The target was a GCN5-like protein N-acetyltransferase from Comamonadaceae.

Target sequence: MSETTLCTPFQLLCASEPAHYDSFKNLLQEYAERDLADPKQSSIWRDMAQLPGRYAPPHGQVLLAYRDGELAGCGAFVASLTPSLAEIKRIYIRPNFRRQGLARVLTLALAEQARQNAFQTAGICTWAHNTAALALYQQLGFVPIESFREPDKAHLIFLGLPLAQADAT

Starting nanobody, numbered sequentially along the chain: DVQLVESGGGVVQPGGSLRLSCVASGYTGSVWWMGWYRQAPGKEREKVAHITIRDFTTYADSAKGRFTISRDESKNTVYLQMNSLRPEDTAAYYCRALLAKTKEKYWGQGTLVTVSS

Structure prediction before any mutation:
Amino acid sequence: MSETTLCTPFQLLCASEPAHYDSFKNLLQEYAERDLADPKQSSIWRDMAQLPGRYAPPHGQVLLAYRDGELAGCGAFVASLTPSLAEIKRIYIRPNFRRQGLARVLTLALAEQARQNAFQTAGICTWAHNTAALALYQQLGFVPIESFREPDKAHLIFLGLPLAQADAT
Amino acid sequence: DVQLVESGGGVVQPGGSLRLSCVASGYTGSVWWMGWYRQAPGKEREKVAHITIRDFTTYADSAKGRFTISRDESKNTVYLQMNSLRPEDTAAYYCRALLAKTKEKYWGQGTLVTVSS
Repeated sequence: MSETTLCTPFQLLCASEPAHYDSFKNLLQEYAERDLADPKQSSIWRDMAQLPGRYAPPHGQVLLAYRDGELAGCGAFVASLTPSLAEIKRIYIRPNFRRQGLARVLTLALAEQARQNAFQTAGICTWAHNTAALALYQQLGFVPIESFREPDKAHLIFLGLPLAQADAT
Repeated sequence: DVQLVESGGGVVQPGGSLRLSCVASGYTGSVWWMGWYRQAPGKEREKVAHITIRDFTTYADSAKGRFTISRDESKNTVYLQMNSLRPEDTAAYYCRALLAKTKEKYWGQGTLVTVSS
């Protein structure tokens, strides 16, 4: 009789304690170090120094992803300058967990958390040349929209997902 | 060359109506979104109305209930129906679009709307 291998789904945790934000900070530092050619170090480093800051409920939310007790990745949303729009950002997936659908899982879970926190739109942005991300977000139902934050750089594409507000069913 | 050409601006009395049109040409593929912006003298440019390829619309608070954005896919045209116009609606009105193929954003040259008694 062959053994049936149980495929453990990713387990998501909403950050609510200092240890959770420490884990988020460690993942962000891992991302920043992996992307050595990033000329924009100042925004991620400032966010890390101020955690939980804008990432705390109810106007923000951090999700940590685990599989078999191992930290696999993270993502977050923050309130944007556009009223009722939550910006999804800081999605990072550790190398051993890539191409297993975690980006999709995190993006959808963050959108649902934003809906539960009364946001009307989940927003996300990426560079125009990041065709894989553009395809993923559009497959998830995101539609290209006008910029929801400054600066509106020429090659930055903004996308939005309408969130159902009065879903009683 | 990509061009956005606005029309329909002019002088109108308070309470009147105007319909702006913007025709996008000189490209291939779809338009991901189009929108209307305005800039009054001495003020920063502001969004007025926006419509996406899936017909999601948004409006500035100053436009809600008075202005309606719409599009005609067959003509690559976006419209702004402006009703109950007020003197504070006086501005240069600009069309903007994001094109799917180029993934670039384009501006029209603008059309002037004057609301005066």

All structures and binding effects here were computed, and would need confirming by experiment.

## Trial 1: T52D and K103I

Applied to the starting binder, T52D and K103I were predicted to benefit binding. In CDR3, Lys103 had rested against the target's Ala128 and Leu134. Ile103 kept both and also reached Ile157, a plausible gain for a branched hydrocarbon on a nonpolar patch.

In CDR2, Thr52 had leaned on target Val143, whereas Asp52 only grazed Pro144 and Ile145. Binder Trp33 and Tyr37 also lost contact with target Glu146. Ile103 looked the likelier contributor, though it was not tested alone. Both edits entered the working design.

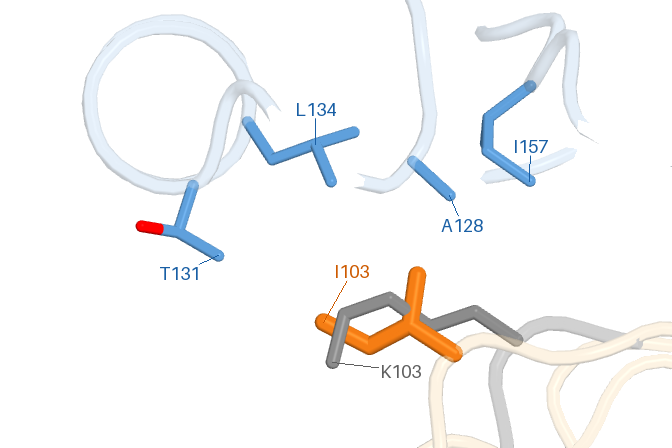
K103I beside target Ala128, Leu134 and Ile157, with the old side chain gray, the new one orange and target residues blue. Dashes in these pictures mark polar contacts in a single prediction; the text follows the consensus of the predictions, so the two can differ.

## Trial 2: T58S and K105E

In the working design, T58S and K105E sharply reduced predicted binding. Thr58 in CDR2 had hydrogen-bonded to target Glu146. Lys105 in CDR3 had formed a salt bridge with target Asp152, hydrogen-bonded to the backbone of Lys153 and Leu156, and touched Ala154. The variant could not be placed reliably and was dropped. Glutamate would probably repel Asp152, and it cannot donate lysine's hydrogen bonds.

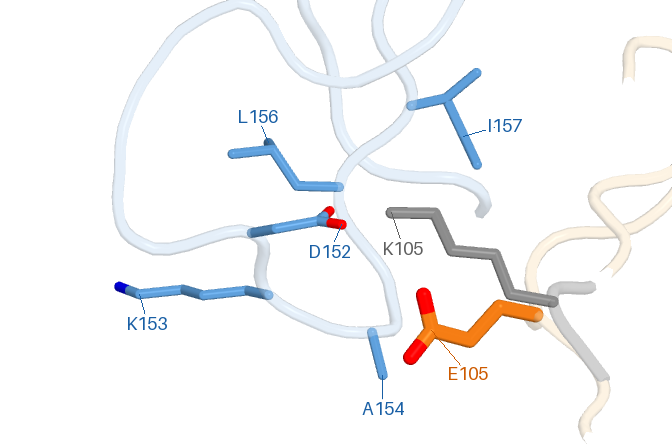
K105E overlaid on the earlier pose, near target Asp152, Lys153 and Leu156.

## Trial 3: W32Y and R96L

Introduced together, W32Y and R96L gave a badly compromised computed affinity and were not kept. Trp32 in CDR1 had lain against target Pro144, while Arg96 in CDR3 had paired with target Asp152. No trustworthy complex emerged. Tyrosine offers proline a smaller aromatic face and leucine cannot form a salt bridge, so either loss could have mattered.

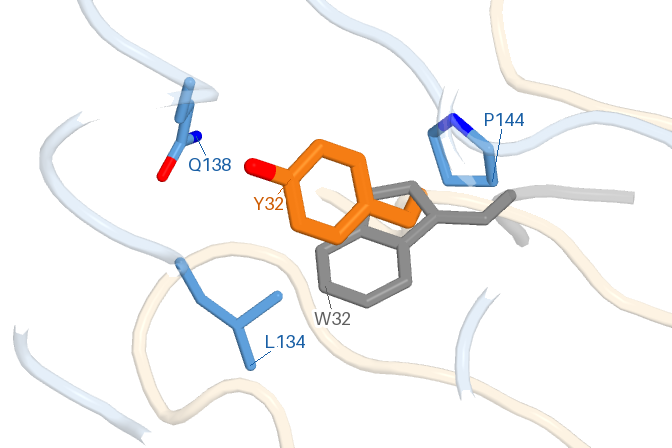
W32Y with target Leu134, Gln138 and Pro144.

## Trial 4: W32K and K105F

The variant with W32K and K105F was modelled as strongly affinity-lowering and was discarded. Lys32 removed the ring that had covered target Pro144, and Phe105 removed the charge that had met target Asp152. The new arrangement was uncertain, but the result suggested that aromatic and charged groups could not simply trade places.

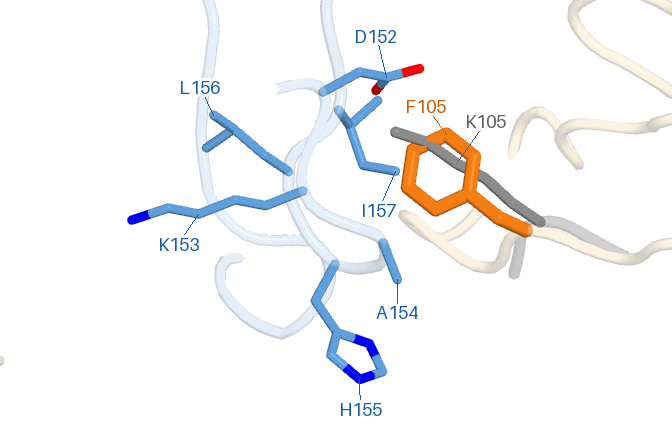
K105F overlaid on the earlier pose, among target Asp152, Lys153, His155 and Leu156.

## Trial 5: R54M and K105M

With R54M and K105M, the binder was expected to grip the target far worse. Arg54 in CDR2 had rested on target Val143, a contact methionine might preserve. At binder position 105, however, methionine approximates lysine's shape without the amine that had engaged target Asp152 and the nearby backbone. That seemed the costlier loss, although no dependable structure confirmed it. Neither edit stayed.

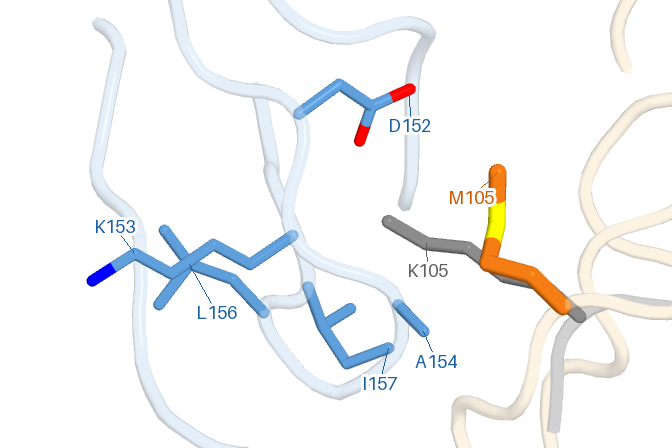
K105M overlaid on the earlier pose, beside target Asp152, Lys153 and Leu156.

## Trial 6: W32D and I103V

Applied to the working design, W32D and I103V were predicted to be highly detrimental to binding and were rejected. Aspartate replaced the broad ring facing target Pro144 with a small charged group. Valine trimmed the side chain that had spanned target Ala128, Leu134 and Ile157. Both probably gave up nonpolar contact, though the binder's position remained unresolved.

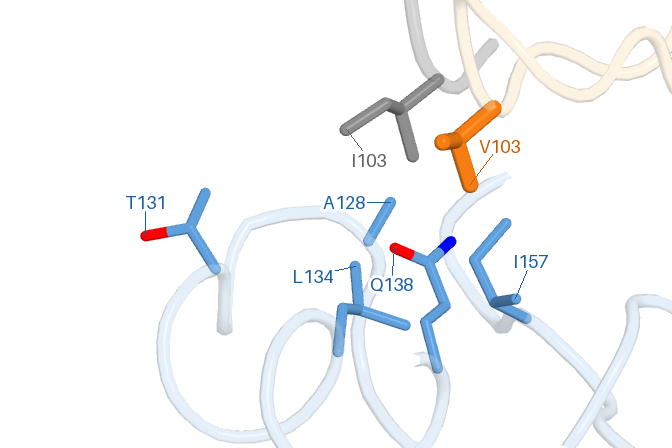
I103V with target Ala128, Leu134 and Ile157.

## Trial 7: D52E and R96T

D52E and R96T greatly reduced modelled binding and were set aside. Glutamate lengthened a binder side chain that had only brushed target Pro144 and Ile145, while short, neutral threonine could not replace Arg96's salt bridge to target Asp152. No convincing placement was found. As with R96L, the missing positive charge was a reasonable suspect.

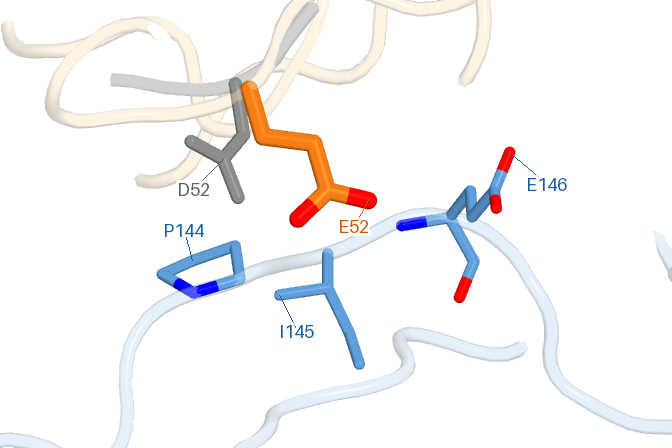
D52E overlaid on the earlier pose, near target Pro144, Ile145 and Glu146.

## Trial 8: L98V and I103R

Introduced into CDR3, L98V and I103R left predicted affinity severely compromised. Binder Leu98 and Ile103 had both pressed against target Ile157. Valine has less reach than leucine, and arginine brings a bulky charged group to a greasy surface, so the pair may have disrupted this hydrophobic cluster. The new contacts could not be established, and the working design stood.

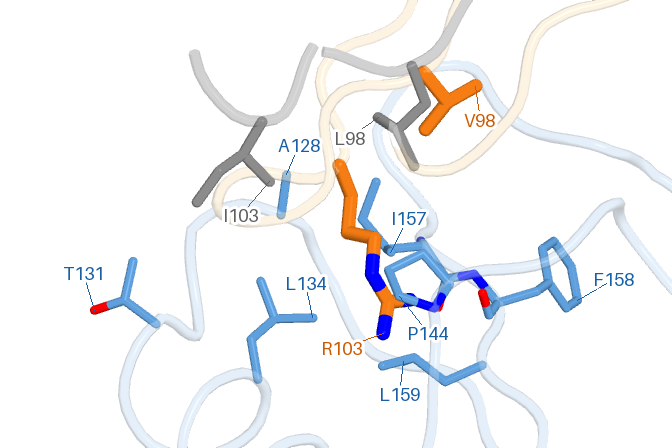
I103R and L98V overlaid on the earlier pose, around target Ala128, Leu134 and Ile157.

## Trial 9: T58S and I103H

The combination of T58S and I103H was computed to be strongly affinity-lowering and went no further. Serine retained the hydroxyl that Thr58 had offered target Glu146. Histidine's flat, polar ring was a bigger departure, perhaps fitting poorly among target Ala128, Leu134 and Ile157. Without a reliable structure or a separate test, T58S could not be cleared.

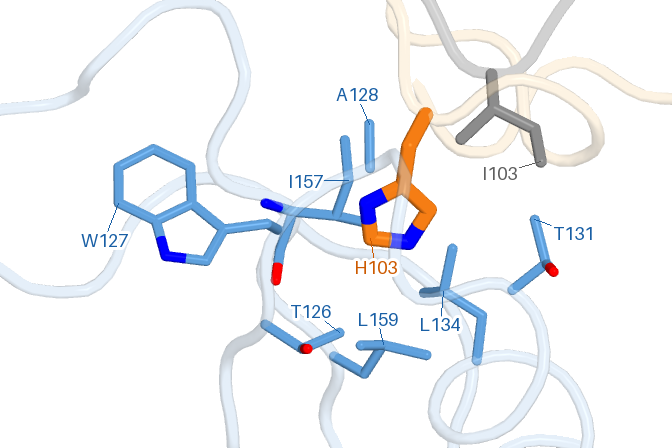
I103H overlaid on the earlier pose, among target Ala128, Thr131, Leu134 and Ile157.

## Trial 10: F56R and I103P

With F56R and I103P, the binder was predicted to grip the target worse. Pro103 held on to target Ala128 but lost Leu134 and Ile157. In CDR2, Phe56 had made no lasting contact in the working design, and Arg56 only skimmed target Val143 and Pro162.

Binder Trp33 and Tyr37 recovered their contacts with target Glu146, and binder Glu104 met target Ala154. These gains apparently did not offset proline's shorter reach or stiffer backbone, and both edits were dropped.

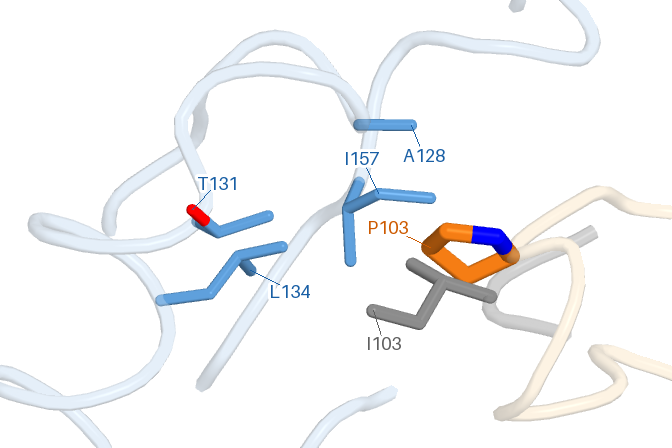
I103P with target Ala128, Thr131, Leu134 and Ile157.

## Trial 11: R54K and I103V

Applied together, R54K and I103V were predicted to be very detrimental to binding and were not retained. Lys54 rested on target Val143 as arginine had. Val103 kept target Ala128 and Ile157 but lost Leu134. Meanwhile, binder Tyr37 regained its hydrogen bond to target Glu146, and binder Asp52 reached target Val143. Losing Leu134 may have hurt, but the contacts did not explain so large a fall.

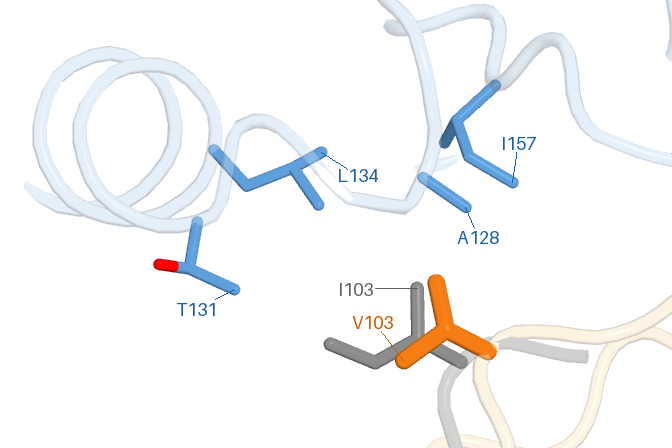
I103V beside target Ala128, Thr131, Leu134 and Ile157.

## Trial 12: M34W and E104K

In this binder, M34W and E104K boosted predicted binding, and both joined the working design. Neither position 34 in CDR1 nor position 104 in CDR3 touched the target consistently, before or after, so contacts offered no explanation. A bulkier residue might have steadied the loops, or a more positive charge might have suited the target's acidic residues.

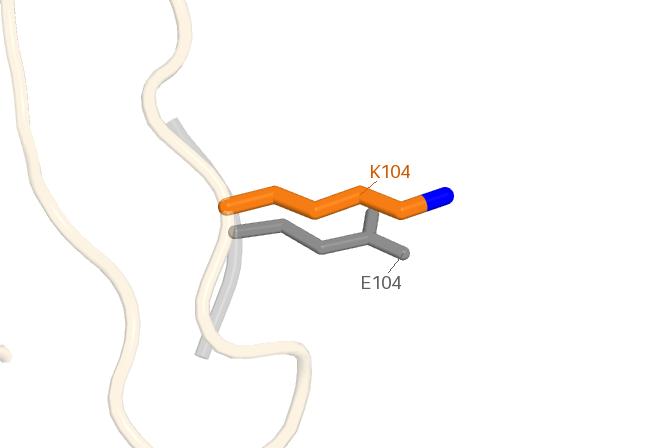
E104K, with no target residue close enough to be drawn.

## Trial 13: F56R and R96K

Introduced into the updated binder, F56R and R96K gave an improved computed affinity. Arg96 had formed a salt bridge with target Asp152 alone, whereas Lys96 paired with both Glu146 and Asp152. Its compact amine may have sat better between the acids. Arg56 settled against target Pro162, where Phe56 had made no stable contact, and binder Asp52 gained target Val143. Either edit could have helped, and both were carried forward.

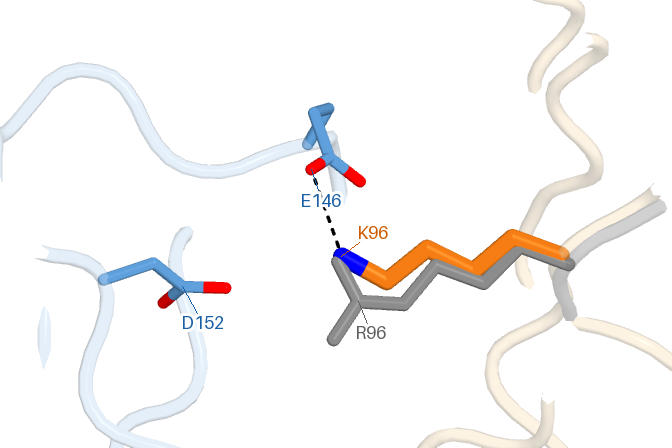
R96K with target Glu146 and Asp152.

## Trial 14: W34M and K96R

The variant with W34M and K96R was modelled as affinity-lowering. Arg96 kept the salt bridge to target Asp152 but lost the one to Glu146. Binder His50 also lost its contact with target Ile145 and its hydrogen bond to the Glu146 backbone. Binder position 34 stayed out of steady contact. This supported lysine at 96, without excluding an indirect role for Trp34, and both remained in the working design.

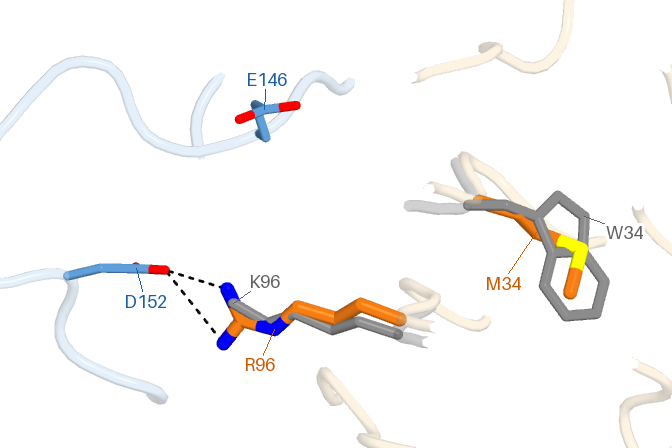
K96R and W34M with target Glu146 and Asp152.

## Trial 15: R56F and K105M

With R56F and K105M, the binder's expected grip was far weaker, and the pair was discarded. The edits removed the arginine lying against target Pro162 and the amine linking Lys105 to target Asp152, Lys153 and Leu156. No clear binding mode emerged. Phe56 had been tolerated in earlier designs, which again cast suspicion on the loss of Lys105.

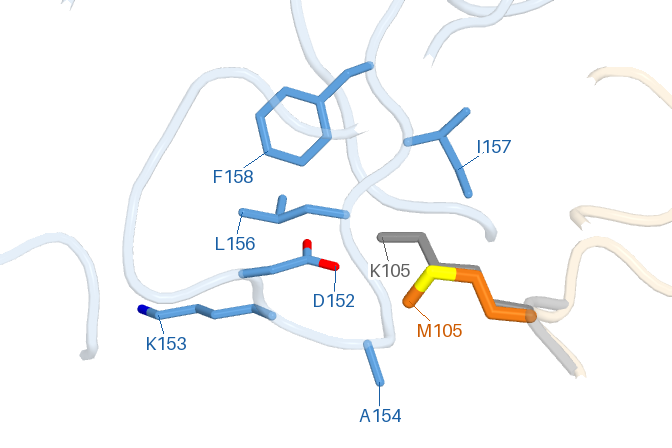
K105M overlaid on the earlier pose, near target Asp152, Lys153 and Leu156.

## Trial 16: W32L and R56V

Applied to the working design, W32L and R56V were predicted to harm binding severely and were not adopted. Trp32 and Arg56 had met target Pro144 and Pro162, respectively. Their smaller, nonpolar replacements yielded no credible complex. Hydrophobicity alone may not have substituted for tryptophan's broad face or arginine's reach.

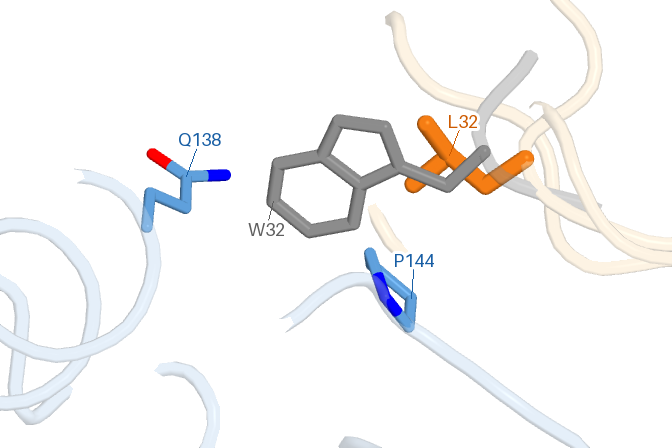
W32L with target Gln138 and Pro144.

## The resulting design

The best design came from trial 13. It carried M34W, T52D, F56R, R96K, K103I and E104K, and was predicted to bind far better than the starting nanobody.

Final sequence: DVQLVESGGGVVQPGGSLRLSCVASGYTGSVWWWGWYRQAPGKEREKVAHIDIRDRTTYADSAKGRFTISRDESKNTVYLQMNSLRPEDTAAYYCKALLAKTIKKYWGQGTLVTVSS

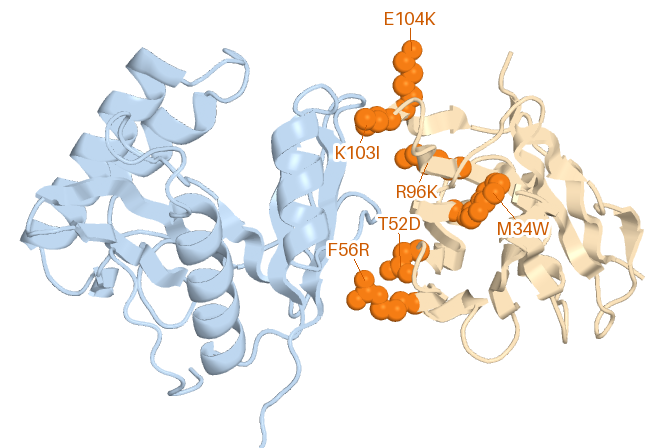
The final complex, with the target pale blue, the binder pale orange and side chains that differ from the start as orange spheres.

## What this target wants

The predictions favored positive charge facing the target's acidic loop residues: binder Lys96 between Glu146 and Asp152, and binder Lys105 engaging Asp152 and the nearby backbone. They also favored aliphatic side chains on the nonpolar patch, with binder Ile103 spanning target Ala128, Leu134 and Ile157, and binder Leu98 alongside.

Along the target stretch from Val143 to Glu146, the preferred design used the rings of binder Trp32, Trp33, Tyr37 and His50 for packing and hydrogen bonds. Binder Lys47, Asp52 and Arg54 added contact there, while Arg56 reached target Pro162.

The predictions argued against removing the positive charge at binder position 96 or 105, replacing Trp32 with anything smaller, or making Ile103 shorter or polar. Because every trial paired its edits, these preferences were inferred from recurring patterns rather than isolated effects.